The starting design was a 122-residue nanobody modelled against TusB, a sulfurtransferase complex subunit from Gammaproteobacteria.

Starting nanobody: QWQLVESGGGLVQAGGSLRLSCTASGFTGPILLMGWYRQTAGNEREWVAFIDSGGTTVYADSVKGRFTISRDNAKNTVYLQMNSLKPEDTAVYYCAALARVSPSSPIGRAYWGQGTPVTVSS

TusB: MTDANLYLIQASFDSTTTSLAQLNAMYAPQDSVVLMGDAVLHQHHPLCAQLDKIYVLENDAEILNGHLAKNVHPIDYAAFATLCLAHQRCISLK

The two are predicted to dock like this:
Amino acid sequence: MTDANLYLIQASFDSTTTSLAQLNAMYAPQDSVVLMGDAVLHQHHPLCAQLDKIYVLENDAEILNGHLAKNVHPIDYAAFATLCLAHQRCISLK
Amino acid sequence: QWQLVESGGGLVQAGGSLRLSCTASGFTGPILLMGWYRQTAGNEREWVAFIDSGGTTVYADSVKGRFTISRDNAKNTVYLQMNSLKPEDTAVYYCAALARVSPSSPIGRAYWGQGTPVTVSS
């Protein structure tokens, strides 16, 4: 559907800031971003806050106890799979 | 070279059943999930069901209780058992896979089959 990249931030809690710096260097306005696992705990990081929209899986969002940043949108697994299949490239930053 | 080979489509009466198969071969990296989409003329492809490498399954609301997705890891094959078929299930059904481009690559790509037509007559 689009030539835009989908970035999957799958880093550990401790290494997510490095992955966000990599994202910032590569990110274009049409790209989509998913925070996964413990990376969701960085939702308020300035590099996340500057993005118009960030996706998180509903299961991963459970550790946030309902405290979602305004630009963070929980999605179910079907929506996540559809996002992955809609982009020609899914790039994992670990 | 990678292949996604679909089979099992055809013509069936309403209330009947079909089983679709999709066999994956020639992938250079691990397959992370496989699933089925369907498309009617003039519409976008609609998701139907997914199964991931861990066995987690998800279904569209329109097919829950009627369709079952399953996987045979030994054959690298995914099945869609379609029961209680309705005329509105008439579509071209596409197998899709998300797979890494190589065993250690951070890059995943979407792969699509050629589609298998299913017609459910009233």

All structures and effects on binding were computed, not measured. Numbering is sequential along each chain rather than by an antibody scheme, and residues belong to the nanobody unless assigned to the target.

The nanobody covered a helical patch and a neighbouring strand. On the patch, L33, Y37, W47, F50, A96, L98 and A110 lay against target A78, A81, C84 and L85, while D52, T56 and V58 gathered around target Y77. Hydrogen bonds joined D52 to that tyrosine and Y37 to target T82. Along the strand, the backbones of CDR3 residues P106 and G108 paired with target S92 and C90. Each round mutated the best design so far, called the template.

## Round 1: G108→S

Taken on its own, G108→S appeared to favor predicted binding strongly, and it entered the template. Both residues made the same backbone hydrogen bond to target C90, so contacts did not explain the gain. Serine, less flexible than glycine yet still small, may have steadied the pairing.

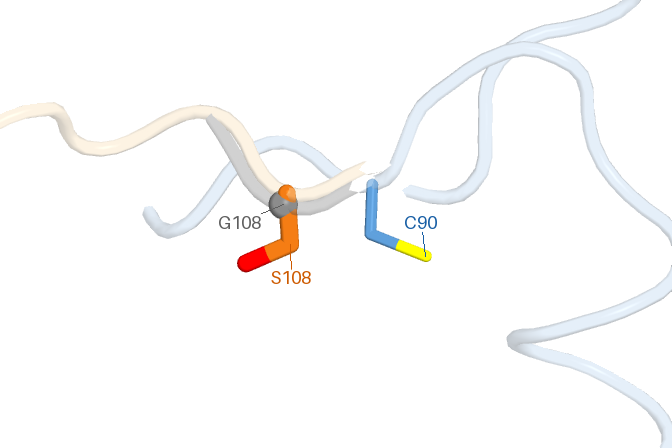
G108→S beside target C90, with the old residue gray, the new orange and the target blue. These views use one predicted model apiece and draw its polar contacts as dashes; the text goes by what most predictions agree on, which may be fewer bonds.

## Round 2: L98→M

The modelled interface with L98→M was likely worse than the template's. Methionine still met target C84, and A110 gained contact with target M1. Leucine's particular shape probably fitted this spot better than a longer, more flexible chain.

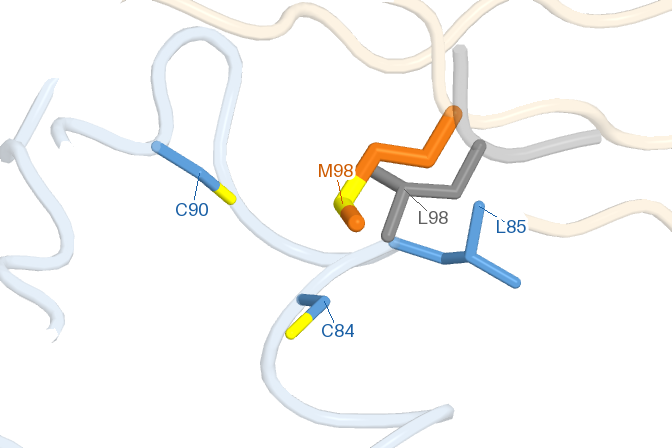
L98→M with target C84, L85 and C90.

## Round 3: T56→W

With T56→W, predicted binding went down. This CDR2 position still rested on target Y77, which L33 now reached too. A large aromatic ring can pack well against tyrosine, and the contacts left the decline unexplained.

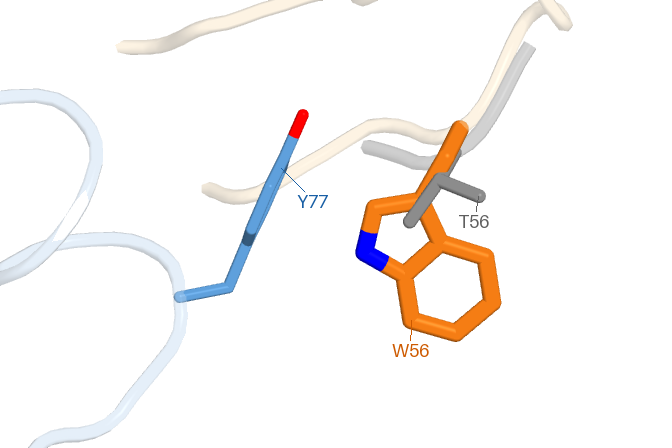
T56→W beside target Y77.

## Round 4: P106→A + I107→D

Were P106→A + I107→D adopted, the target would be expected to be held more weakly. Alanine preserved the backbone bond to target S92, while aspartate replaced packing against target R89 with a salt bridge. Lost proline rigidity or the cost of desolvating a charge may have outweighed that attraction.

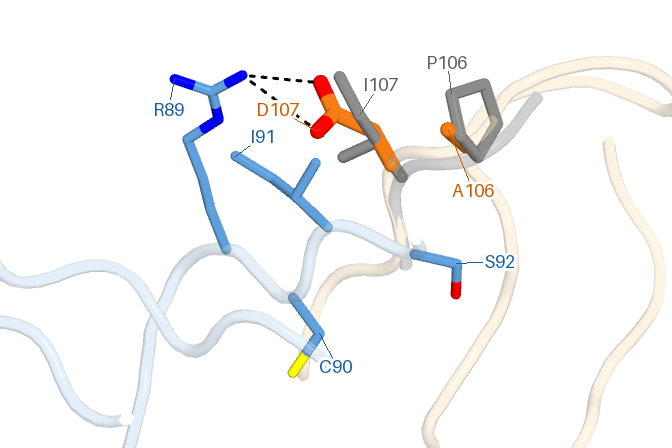
P106→A + I107→D along target R89 to S92.

## Round 5: A110→P

Through A110→P, predicted affinity rose, and the mutation was carried forward. Proline kept the contact with target L85 and added target M1 and H87, although Y37 lost its hydrogen bond to target T82. The ring plausibly supplied more packing surface while stiffening CDR3.

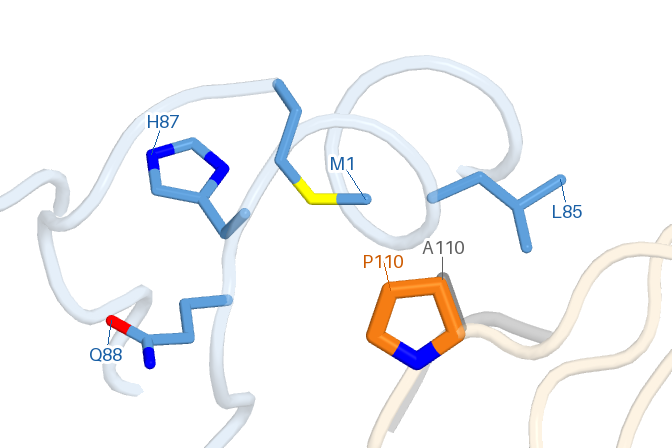
A110→P among target M1, L85, H87 and Q88.

## Round 6: A96→M + L98→V

In the A96→M + L98→V variant, predicted recognition of the target was far poorer. The original residues had lain against target L85 and C84 respectively, but the variant could not be placed reliably. Crowding at 96 or a gap at 98 may have spoiled the fit.

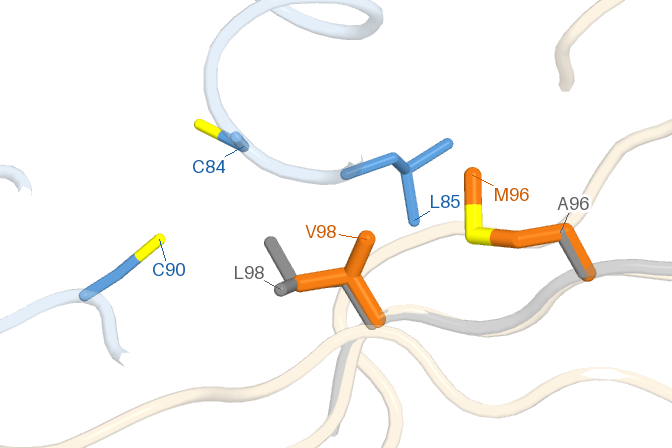
A96→M + L98→V laid onto the template's pose, near target C84, L85 and C90.

## Round 7: R100→L + I107→V

Taken together, R100→L + I107→V appeared to favor computed binding, and both joined the template. R100 had sat near target K94, another positive charge, whereas leucine made no lasting contact. Valine kept isoleucine's packing against target R89. Relief of repulsion was a plausible cause, though neither mutation was tested alone.

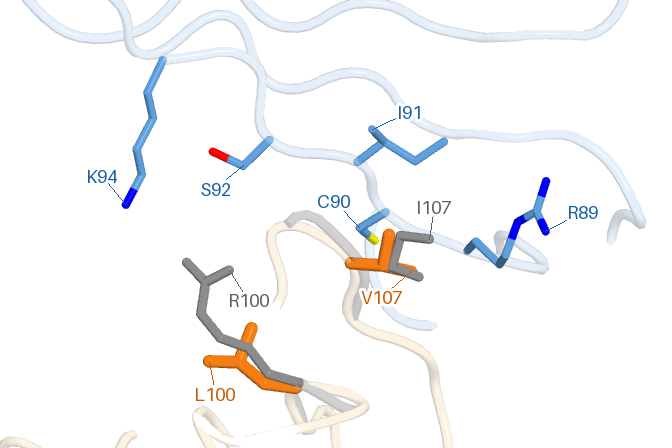
R100→L + I107→V with target R89 to S92 and K94.

## Round 8: L33→V

The modelled interface with L33→V was likely far worse than the template's. Leucine had reached from CDR1 to target A81 and L85, while valine only grazed target Y77. One carbon shorter, it apparently could not span the distance to the hydrophobic patch.

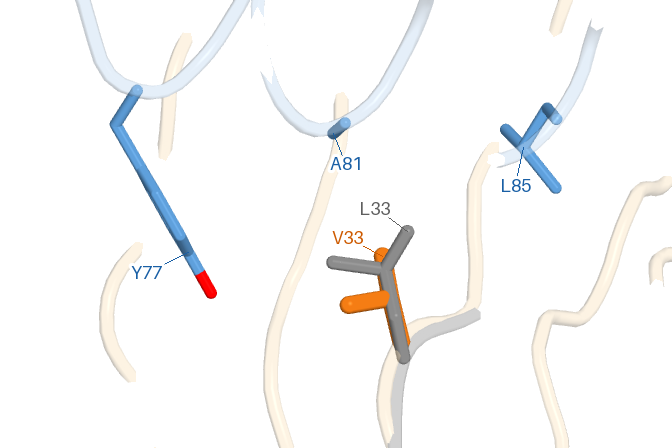
L33→V with target Y77, A81 and L85.

## Round 9: V107→T + R109→N

With V107→T + R109→N, computed binding dropped. Threonine still leaned on target R89, and position 109 remained marginal near target Q88. Elsewhere, Y37 gained packing and a hydrogen bond with target T82, but L33 left target A81 and L85, and P110 left target H87. Those losses may have mattered more.

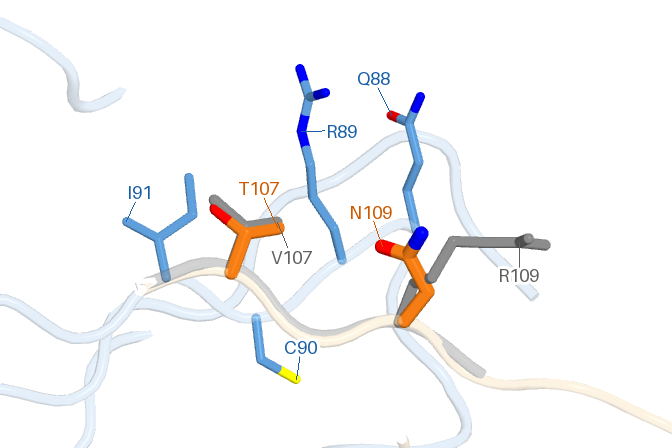
V107→T + R109→N along target Q88 to I91.

## Round 10: M34→Y + L98→R

Were M34→Y + L98→R adopted, the predicted hold on the target would be far weaker. M34 had made no regular target contact, L98 had touched target C84, and the variant had no dependable pose. A charge on the hydrophobic patch or extra bulk inside the nanobody could have been responsible.

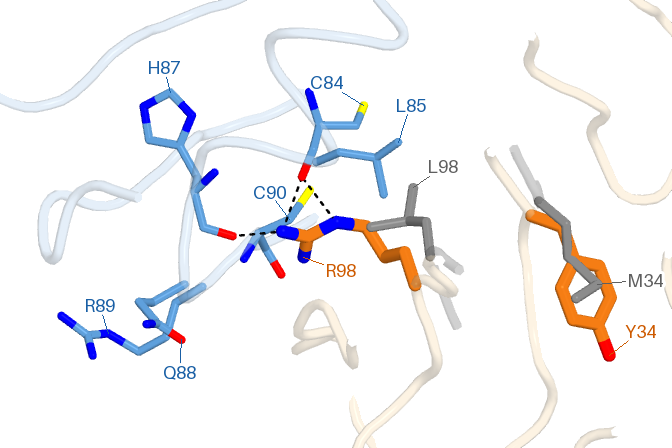
M34→Y + L98→R with target C84, L85 and H87 to C90.

## Round 11: V58→Y + S108→W

Through V58→Y + S108→W, predicted affinity fell sharply. Tryptophan kept the backbone bond and added packing against target L8, F80, C84 and C90. However, position 58 lost target A78, and target Y77 lost both its hydrogen bond with D52 and its contact with T56. Either bulky residue may have shifted the nanobody at CDR2's expense.

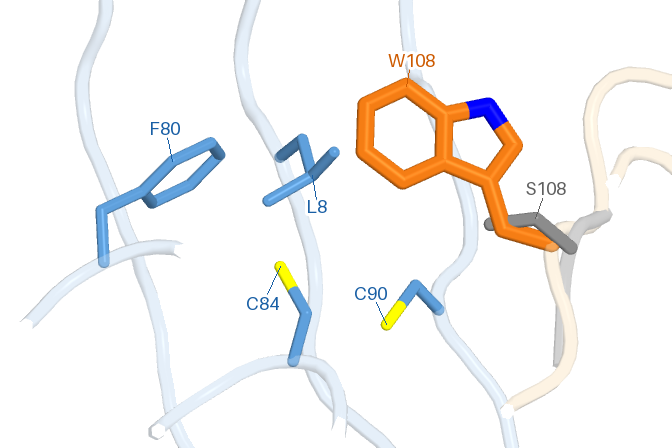
S108→W among target L8, F80, C84 and C90.

## Round 12: V58→G

In the V58→G variant, modelled recognition was poorer. Valine had covered target Y77 and A78, and glycine held neither. F50 picked up both but gave up target L85, suggesting that filling one gap opened another.

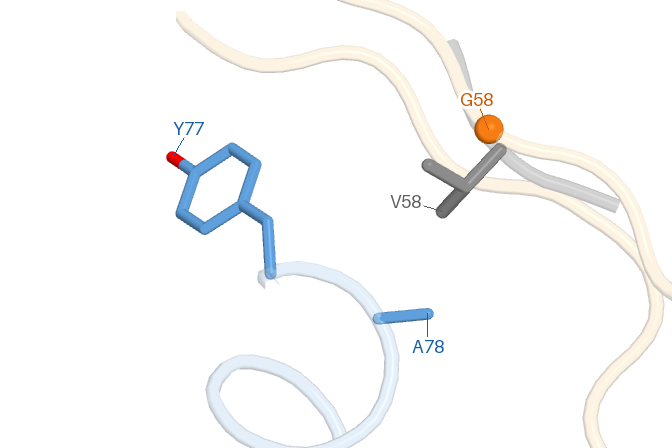
V58→G beside target Y77 and A78.

## Round 13: A97→W

Taken on its own, A97→W appeared to disfavor predicted binding. Tryptophan, like alanine, only brushed target L85. Y37 and F50 gained contacts, but T56 lost target Y77 and V58 lost target A78, so the added bulk probably acted indirectly.

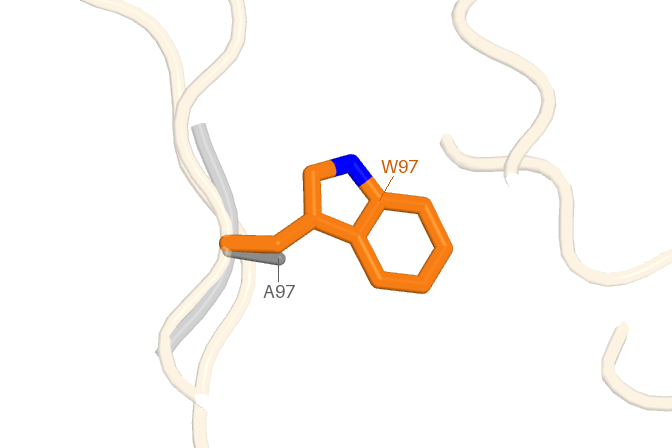
A97→W, with no target residue close enough to draw.

## Round 14: V58→D + P106→A

The modelled interface with V58→D + P106→A was likely worse than the template's. The backbone bond to target S92 survived, but aspartate left target Y77 and scarcely reached target A78. A charge probably suited that surface poorly, although removing proline may also have contributed.

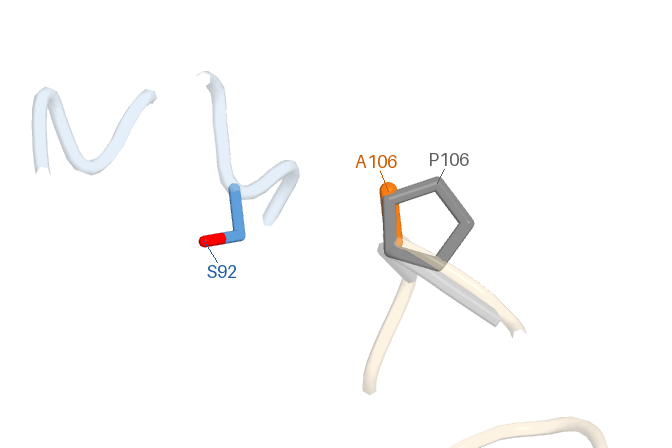
P106→A beside target S92.

## Round 15: L98→N + S108→N

With L98→N + S108→N, predicted binding went down steeply. No trustworthy pose showed what became of the packing against target C84 or the backbone bond to target C90. Burying a polar amide without partners could have been costly at either position.

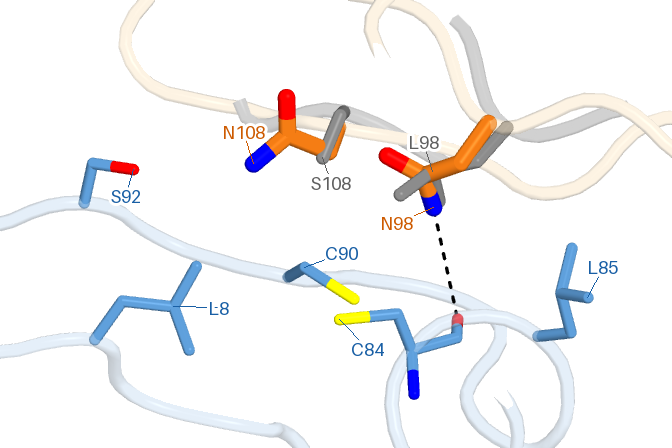
L98→N + S108→N with target L8, C84, L85, C90 and S92.

## Round 16: L98→I

Were L98→I adopted, the target would be expected to be held less tightly. Isoleucine kept target C84 and added target L85, but L33 lost target A81 and L85. Branching nearer the backbone may have disturbed the neighbouring packing.

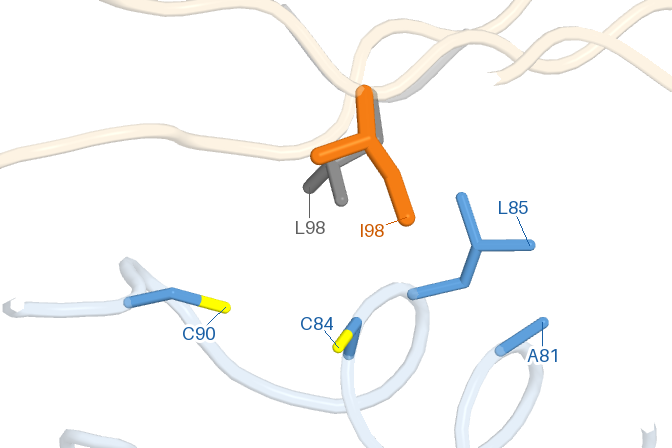
L98→I with target A81, C84, L85 and C90.

## Round 17: T56→L + P110→Y

Through T56→L + P110→Y, computed affinity fell greatly. Threonine had contacted target Y77, and proline target L85 and H87, but the variant's placement was uncertain. Tyrosine may have been too large for proline's niche, though the two effects could not be separated.

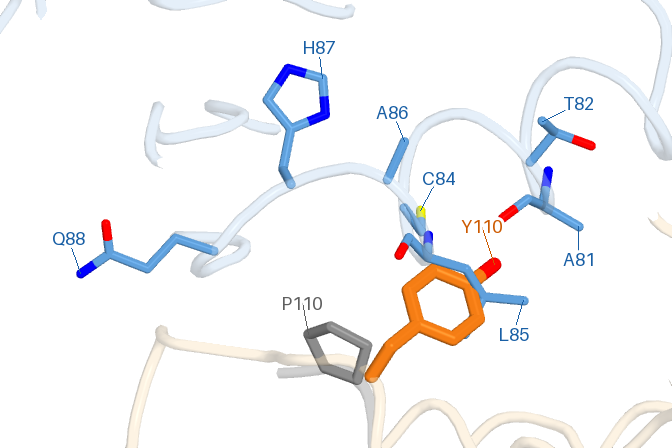
P110→Y with target A81, T82 and C84 to Q88.

## Round 18: F50→S

In the F50→S variant, predicted recognition was far poorer. Phenylalanine had covered target A81 and L85, whereas serine only skimmed the former, and T56 slipped off target Y77. Removing the ring probably left a hollow in the hydrophobic interface.

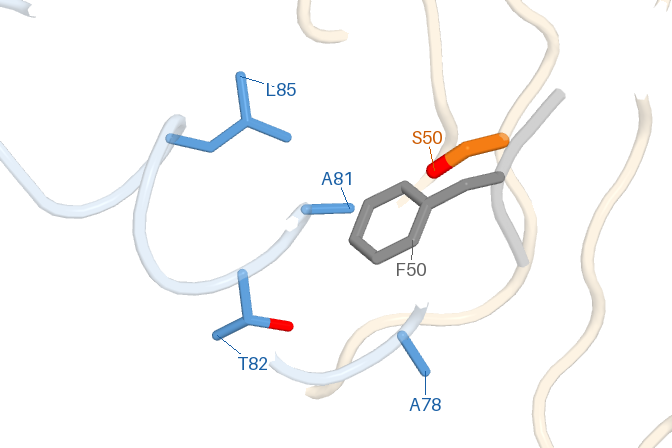
F50→S with target A78, A81, T82 and L85.

## The final design

The best design was the template from round 7, carrying R100→L + I107→V + G108→S + A110→P. It had a confidently modelled interface and was predicted to bind far better than the start.

Final nanobody: QWQLVESGGGLVQAGGSLRLSCTASGFTGPILLMGWYRQTAGNEREWVAFIDSGGTTVYADSVKGRFTISRDNAKNTVYLQMNSLKPEDTAVYYCAALALVSPSSPVSRPYWGQGTPVTVSS

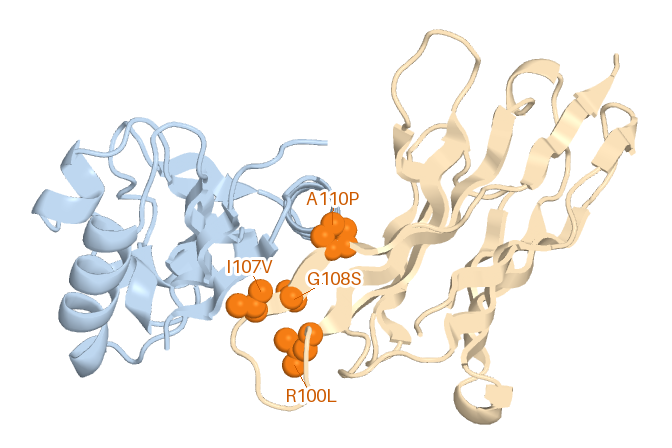
The final complex, with TusB pale blue, the nanobody pale orange and the mutated side chains as orange spheres.

Over target A81, C84 and L85, the predictions favored closely fitted hydrophobic side chains: leucine at 33, phenylalanine at 50 and leucine at 98, where even methionine and isoleucine fell short. Y37, W47 and a small A96 completed the cover of the helix. Around target Y77, they favored compact T56 and nonpolar V58 beside the hydrogen-bonding D52.

In CDR3, they favored backbone pairing with target C90 and S92, with serine at 108 and proline retained at 106, plus proline at 110 against target L85 and H87. Valine at 107 and an uncharged residue at 100 were supported only as a pair. The changes to avoid were shrinking 33, 50 or 58, adding bulk at 56 or 97 and, on evidence from paired mutations only, enlarging 96, 108 or 110 or making 58, 98 or 107 polar. Added contacts did not improve predicted binding when the existing packing of L33 or CDR2 was lost alongside them.